# Minibinder design against a Methanosarcinales DUF2124 domain-containing protein

Target sequence: MEVLKTSEGIGGQLTGFRELVKNSNSITFIGSPGFCTPFAELFAFVIRESGKEMAFIPSLKYENAKSLISTEDGIQLGDKTDPSADTVVLLGGLAMPKMGIDPADINEIITKLQQNSENKMIIGICFQSIFQEQEWDSYIDFDYIIDSDLTNSTIKL

Starting binder sequence: NPALESKLLAEHLTHLIIRKAEFVEEKLKEIREDESLSEEEKEEESSDFLEIASFVLMVLFMGRDEFTRNYLRQQ

A model of the two together, with the target as the first chain:
């Protein structure tokens, strides 16, 4: 495991994501419905002008995959779509214990999504190291994780 | 233009916050009206949902504040 870059703020997450996916032609986000959707919409927003195909799968429900589309109010979920993609992004809400999601079931979905792709990539985006804390990094072959945490300074004047 | 991108991100985050707040209200109503749940189950499900929803909203607000401040610093 190697730290490639450290950055600050939400902007740092977005810049890091844009760099990781610069060569991706299609991206499918997997996340908890309702909770993770805004993050998928946010990350899709920074690459909205790139021509990439983008989709969102709620949890384990491959059949409920929807496109991510540009509207006058930003990125939103569109119609049902085929979510096959070369890049799969896992959102950290999936790994929360209360969700009860088995990472092996996510692997099955990833395999299905990428079965016809030549350039496969798996990215995790999470807060507070949830994928590592829940040991998802032992079950899922992440290529990258963008992990966000709170850092504090106590300053004596 | 970094200032324009910050403004567009802040505006997009505002839309995300509004849609999320509306989703929260709709989900809580759905739980309250679910006759298949006991009152104890309704309370537990609402509490679990709000815990996660509050974290999501906090992050969206932090993002909007960050990009609004970035925009204002460029003025």
């Amino acid at each position: 495991m190697e730290v490639l870059k450290t950055s600050e703020g939400i902007g740092g997450q977005l810049t890091g994501f844009r760099e990781l996916v610069k060569n991706s032609n299609s991206i499918t986000f997997i996340g908890s419905p309702g909770f993770c959707t805004p993050f998928a919409e946010l990350f899709a927003f920074v690459i909205r002008e790139s021509g990439k195909e983008m989709a969102f799968i709620p949890s384990l429900k491959y059949e409920n995959a929807k496109s991510l589309i540009s509207t006058e109010d930003g990125i939103q979920l569109g119609d049902k779509t085929d979510p096959s993609a070369d890049t799969v992004v896992l959102l950290g809400g999936l790994a929360m214990p209360k969700m009860g999601i088995d990472p092996a079931d996510i692997n099955e979905i990833i395999t299905k999504l990428q079965q016809n792709s030549e350039n496969k990539m798996i990215i995790g985006i999470c807060f507070q190291s949830i994928f590592q804390e829940q040991e998802w990094d032992s079950y899922i072959d992440f290529d990258y994780i963008i992990d966000s945490d709170l850092t504090n300074s106590t300053i004596k004047l | 233009n970094p200032a324009l991108e910050s403004k567009l991100l802040a505006e997009h985050l505002t839309h995300l916050i509004i849609r999320k707040a509306e989703f929260v209200e709709e989900k809580l109503k759905e739980i309250r009206e679910d006759e298949s749940l006991s009152e104890e189950e309704k309370e537990e499900e609402s509490s679990d949902f709000l815990e996660i929803a509050s974290f999501v909203l906090m992050v969206l607000f932090m993002g909007r504040d960050e990009f609004t401040r970035n925009y204002l610093r460029q003025q």

All structures and binding outcomes here are computed predictions, with no affinity measurements behind them.

## Helix 2 and its hydrophobic contacts

Round 1 makes four mutations in the binder's helix 2: Phe49Ile, Val56Ser, Val59Leu and Leu60Met. The original residues cover the target's Phe35, Pro38, Phe39 and Phe127. Predicted binding is much weaker, so the starting design remains the incumbent, the best so far. Ile49, Leu59 and Met60 keep their partners, but Ser56 only grazes target Phe35 and Phe39. A small polar group probably suits these rings poorly, though the mutations cannot be separated.

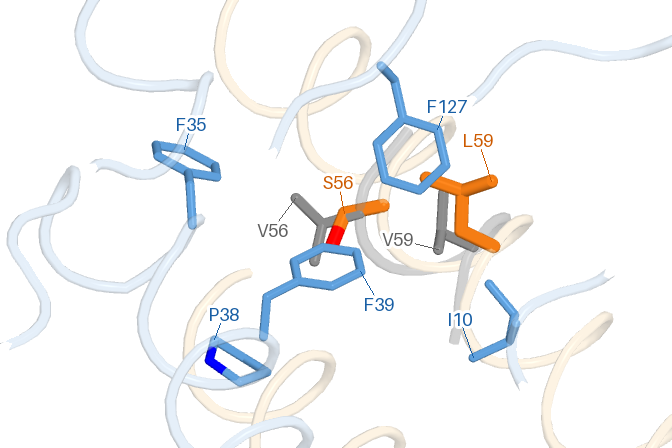
Val59Leu and Val56Ser near target Phe35, Phe39 and Phe127, with old side chains gray, new ones orange and target residues blue. Each close-up shows one of several predicted models, with close polar atoms joined by dashes; a bond that most other predictions lack is treated as absent in the text.

Round 2 tries Phe67Leu, replacing a ring that rests on target Ile10, Gly11 and Leu14. Predicted binding weakens. Leucine reaches only Ile10, suggesting that it is too small to cover this patch.

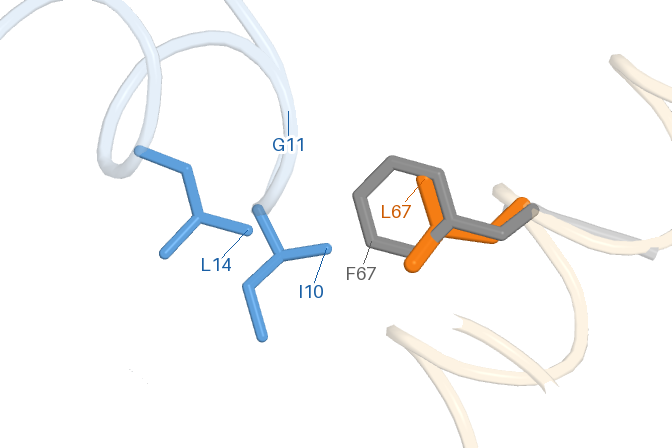
Phe67Leu beside target Ile10, Gly11 and Leu14.

## Contacts along both helices

Round 3 combines Leu9Phe, Arg19His and Lys20Tyr in helix 1 with Leu60Ala. Leu9 touches target Leu14 and Phe45, while Arg19 forms a salt bridge with target Glu41 and hydrogen bonds to the Ile75 backbone. Lys20 bonds to the target's Gly34 backbone, and Leu60 meets its Pro38. The combination is predicted to bind more weakly. Phe9 adds target Val46 and Tyr20 adds Pro38, but His19 loses both polar interactions and Ala60 has no lasting contact. These losses may outweigh the gains.

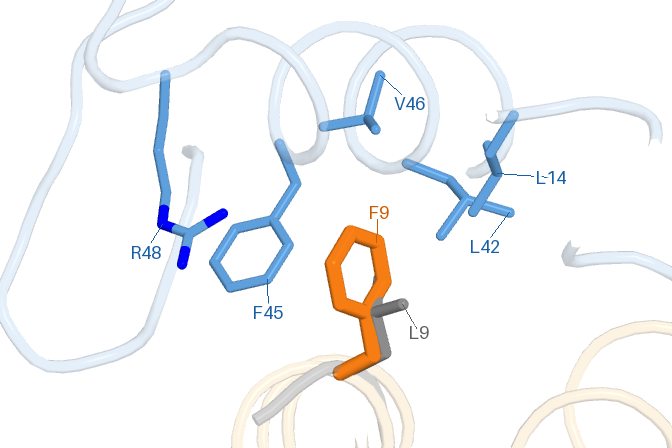
Leu9Phe among target Leu14, Leu42, Phe45, Val46 and Arg48.

In round 4, Leu13Ile alters a side chain lying against target Leu42. Predicted binding is essentially unchanged, and the incumbent stays. Isoleucine keeps the contact, so the branching of this hydrophobic residue seems to matter little.

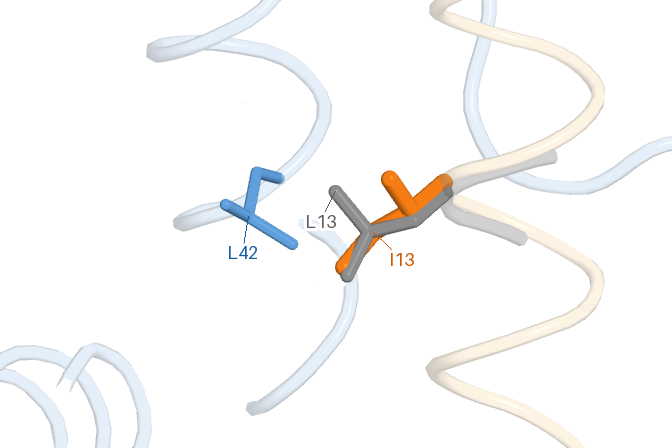
Leu13Ile next to target Leu42.

Round 5 brings Glu5Asp, Phe49Val, Ala53Leu and Leu60Val. Glu5 pairs with target Arg48, Phe49 rests on target Phe35, Ala53 skims that same ring, and Leu60 contacts target Pro38. The result is far weaker predicted binding. No reliable bound arrangement emerges, so there are no contacts to show which mutation is responsible.

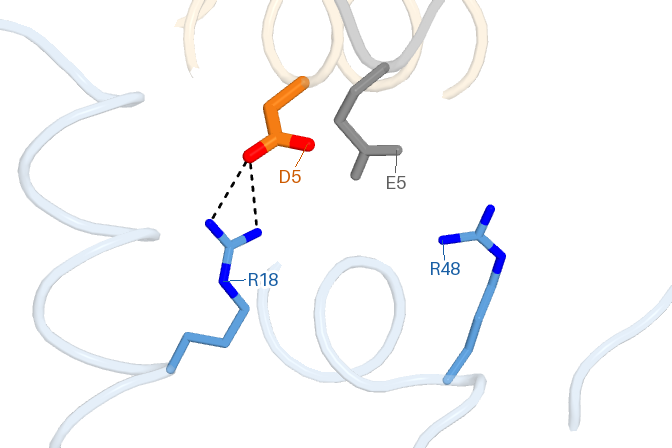
Glu5Asp with target Arg18 and Arg48.

Round 6 introduces larger aromatics through His12Tyr, Phe49Trp, Ile52Trp and Leu60Phe. His12 lies against target Phe45 and Gly74 and bonds to the Ile75 backbone, while the other three cover target Phe35, Met96 and Pro38. Predicted binding comes out weaker. Tyr12 adds target Glu41 and Leu42, and Phe60 adds Phe39, but the binder's Leu8, His15 and Leu16 each lose a contact. The added bulk may shift how helix 1 sits.

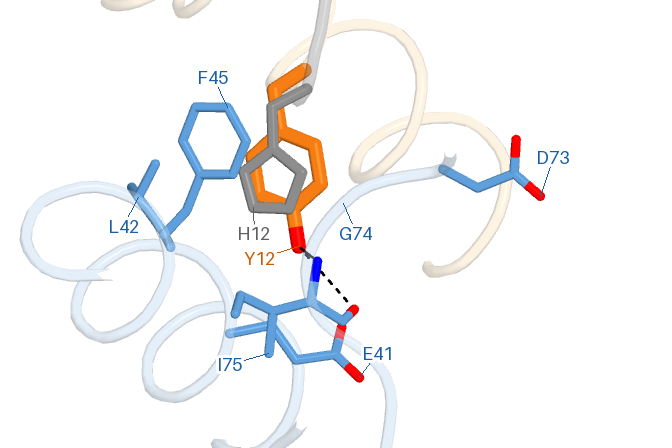
His12Tyr among target Glu41, Leu42, Phe45, Asp73, Gly74 and Ile75.

Round 7 tests Glu5Leu, Phe23Met, Gly63Val and Phe67Met. Glu5 bridges to target Arg48, Phe23 lies on target Gly34, and Gly63 and Phe67 face the patch around target Ile10. Binding is predicted to be much weaker. The model cannot place this binder with confidence, leaving the cause unresolved, although removing a salt bridge and two rings together could plausibly be costly.

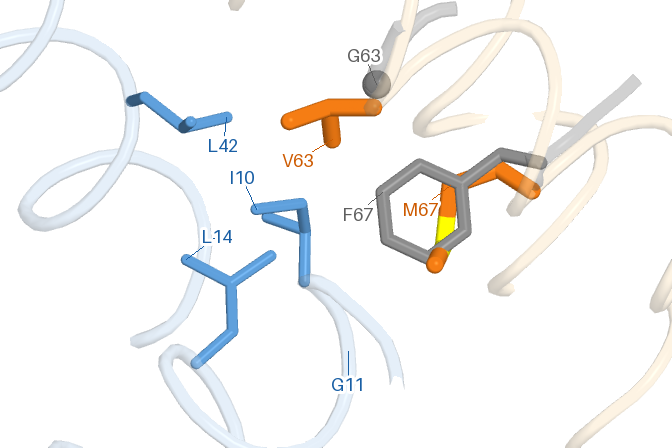
Phe67Met and Gly63Val near target Ile10, Gly11, Leu14 and Leu42.

## Salt bridges and neighboring side chains

Round 8 adds a hydroxyl, through Phe55Tyr, to a ring that contacts target Phe127. This gives weaker predicted binding. The ring contact survives, but the salt bridge from binder Glu51 to target Lys98 disappears. The hydroxyl may disturb the local fit, though the contacts do not show how.

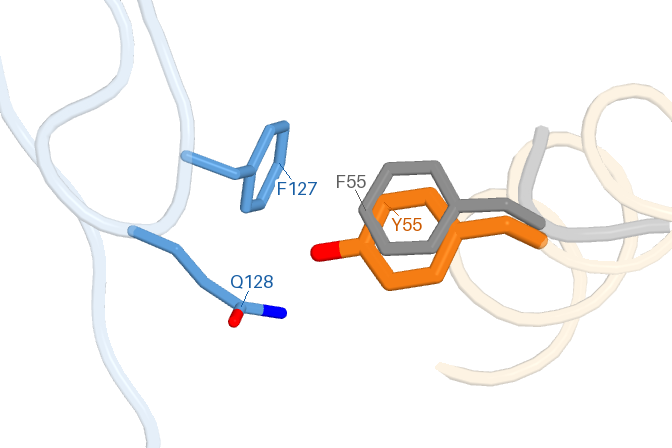
Phe55Tyr beside target Phe127 and Gln128.

Round 9 makes Arg19Tyr, replacing the arginine that engages target Glu41, Ile75 and Gln76. Predicted binding is weaker than the incumbent's. Tyrosine merely brushes Gln76, losing the salt bridge and backbone hydrogen bond as histidine did. Arginine's reach and positive charge appear well matched to this site.

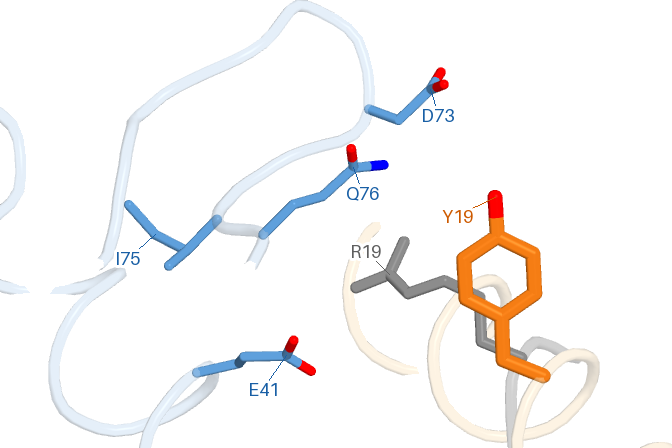
Arg19Tyr with target Glu41, Asp73, Ile75 and Gln76.

Round 10 groups Glu5Met, Leu8Ile, Asp48Lys and Val59Ile. Glu5 and Asp48 pair with target Arg48 and Lys98, respectively. Leu8 touches target Phe45, and Val59 meets target Phe39 and Phe127. Predicted binding becomes much weaker. Both isoleucines retain their contacts, but both salt bridges go, as does the backbone bond made by binder His12. Lost charge pairing is a likely contributor, especially with a lysine now facing target Lys98.

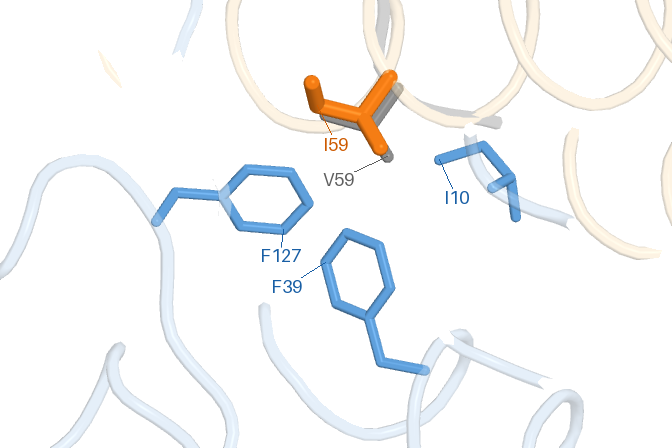
Val59Ile near target Ile10, Phe39 and Phe127.

Round 11 takes Glu5Leu alone, changing the partner of target Arg48. The prediction is for weaker binding. Leu5 only skims target Arg18, and binder Glu51 also loses its bridge to target Lys98. A neutral side chain cannot pair with arginine, which probably explains part of the decline.

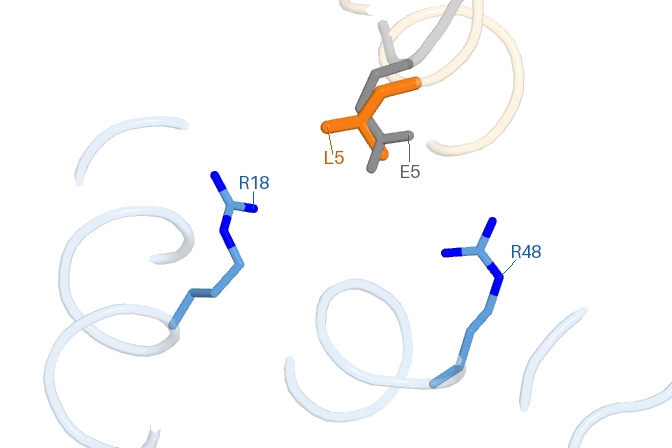
Glu5Leu with target Arg18 and Arg48.

In round 12, Phe67Glu puts a charge in place of the ring covering target Ile10, Gly11 and Leu14. Predicted binding is weaker. Glutamate makes only faint contact with Gly11. Together with the leucine result, this suggests that the patch favors a broad nonpolar surface.

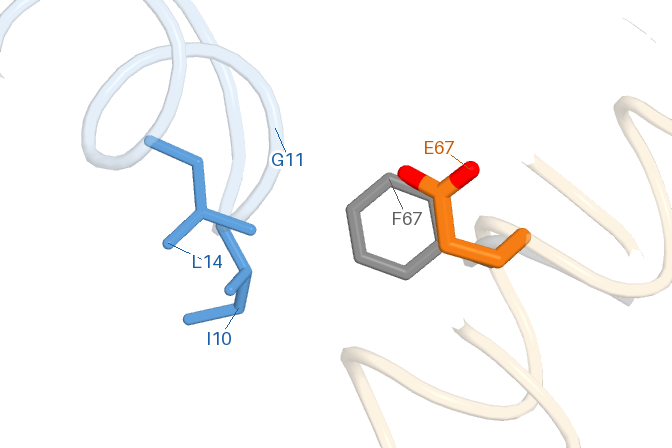
Phe67Glu beside target Ile10, Gly11 and Leu14.

## Around target Phe35, Leu42 and Phe45

Round 13 tries Lys20His, where lysine donates a hydrogen bond to the backbone of target Gly34. Predicted binding is much stronger, and this design becomes the incumbent. His20 only lightly touches target Gly34 and Pro38, while binder Phe23 gains contact with target Phe35. A compact ring may let the helix settle against this loop, but the contacts hardly explain so large a gain.

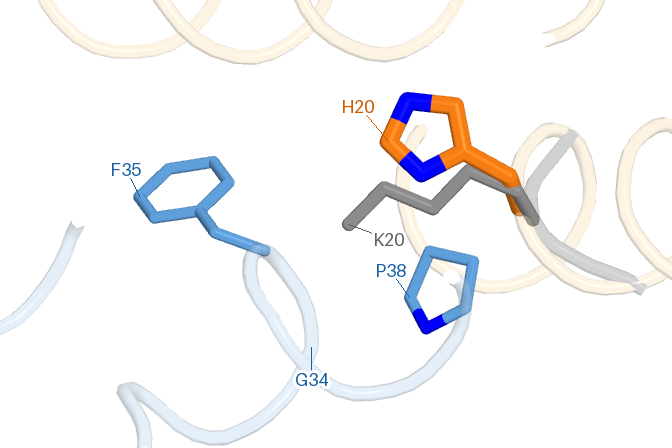
Lys20His near target Gly34, Phe35 and Pro38.

Round 14 adds Leu8Met, Asp48Asn, Phe49Leu and Gly63Asp to the His20 design. In the starting model, the old residues meet target Phe45, Lys98, Phe35 and, marginally, Ile10, respectively. Much weaker binding is predicted, and no dependable complex is obtained. Removing the charge that pairs with target Lys98 or placing one near target Ile10 could each contribute, but neither is tested alone.

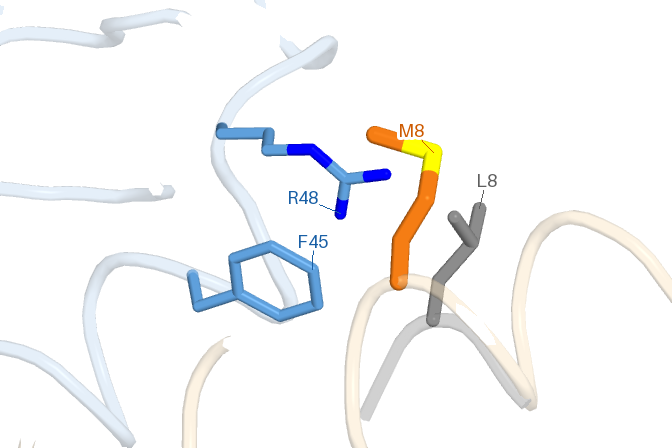
Leu8Met beside target Phe45 and Arg48.

Round 15 isolates Leu9Phe, at the leucine touching target Leu14 and Phe45. Predicted binding ends up far weaker. The ring keeps those partners and adds target Leu42 and Val46, while binder Phe67 loses target Gly11. Phenylalanine may crowd this site and displace neighboring packing, so additional contacts need not mean a better fit.

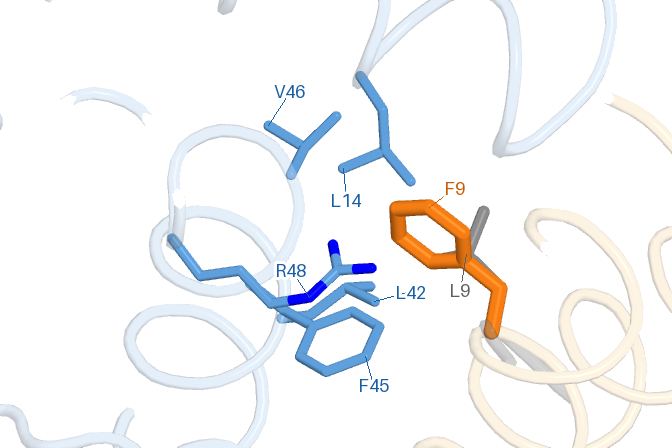
Leu9Phe surrounded by target Leu14, Leu42, Phe45, Val46 and Arg48.

Round 16 makes Leu13Phe at the contact with target Leu42. Predicted binding holds about level, and the mutation is not kept. Phe13 still meets Leu42, although binder Val56 loses target Phe35. As with isoleucine, this position seems tolerant of different hydrophobic shapes.

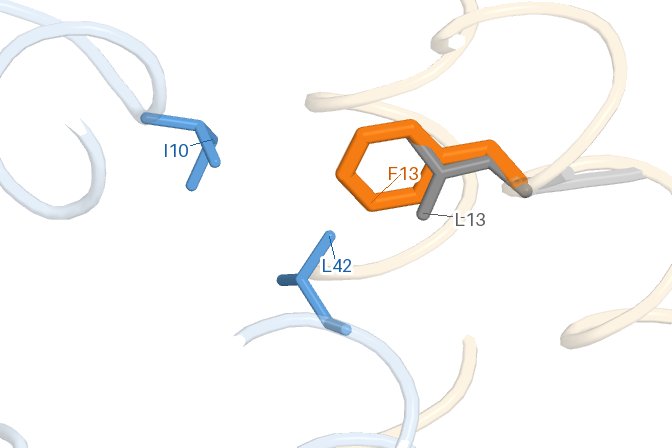
Leu13Phe near target Ile10 and Leu42.

Round 17 combines Leu4Arg, Leu13Phe, Phe49Val and Ala53Ser. Leu4 has no persistent partner, Leu13 touches target Leu42, Phe49 rests on target Phe35, and Ala53 skims that ring. Predicted binding is stronger, making this the new incumbent. The replacements keep much the same contacts, but His20 now bonds to the target's Gly34 backbone and sits against its Phe35 and Pro38. Meanwhile, binder Val56 loses target Phe35 and Phe67 loses target Ile10. Better seating of His20 may explain the gain, but no single mutation can be credited, and Leu13Phe alone made little difference.

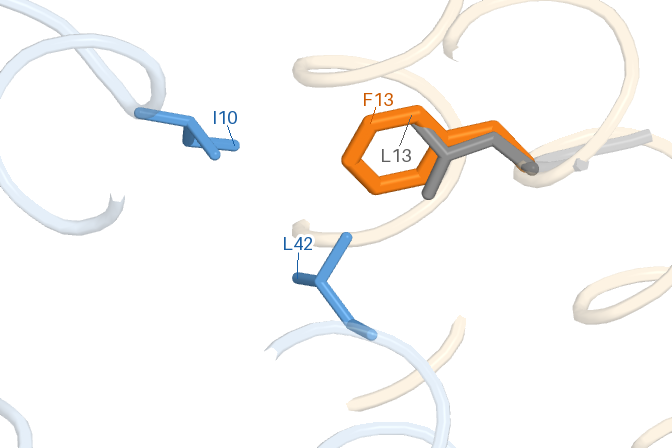
Leu13Phe with target Ile10 and Leu42.

## The whole interface

The best design overall comes from round 17 and carries Leu4Arg, Leu13Phe, Lys20His, Phe49Val and Ala53Ser. Its interface is modelled with confidence, and its predicted binding is much stronger than that of the starting design.

Final binder sequence: NPARESKLLAEHFTHLIIRHAEFVEEKLKEIREDESLSEEEKEEESSDVLEISSFVLMVLFMGRDEFTRNYLRQQ

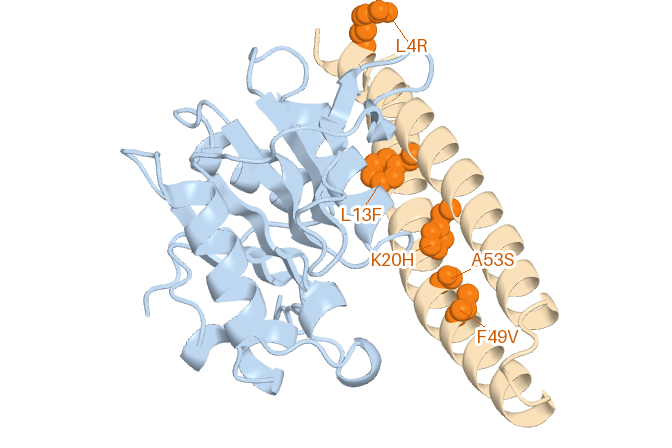
The whole final complex, with the target pale blue, the binder pale orange and side chains that differ from the start as orange spheres.

The predictions favor a closely fitted hydrophobic center. On binder helix 1, that means leucine at position 9 against target Leu14 and Phe45, while position 13 accepts leucine, isoleucine or phenylalanine against target Leu42. On helix 2, phenylalanine is preferred at 55, against target Phe127, and at 67, against target Gly11 and Leu14. Nonpolar residues at 49, 52, 56, 59 and 60 cover the target's Phe35, Pro38, Phe39, Met96 and Phe127, though none of these positions is tested alone.

Around that center, the predictions favor histidine at binder position 20 beside target Gly34, and complementary charges: Glu5 for target Arg48, Arg19 for target Glu41 and, less directly supported, Asp48 for target Lys98. The binder's His12 and Glu66 hold backbone hydrogen bonds in both the starting and final models. Changes to avoid include removing those salt bridges, enlarging Leu9 to phenylalanine, adding a hydroxyl to Phe55, and replacing Phe67 with a smaller or charged side chain.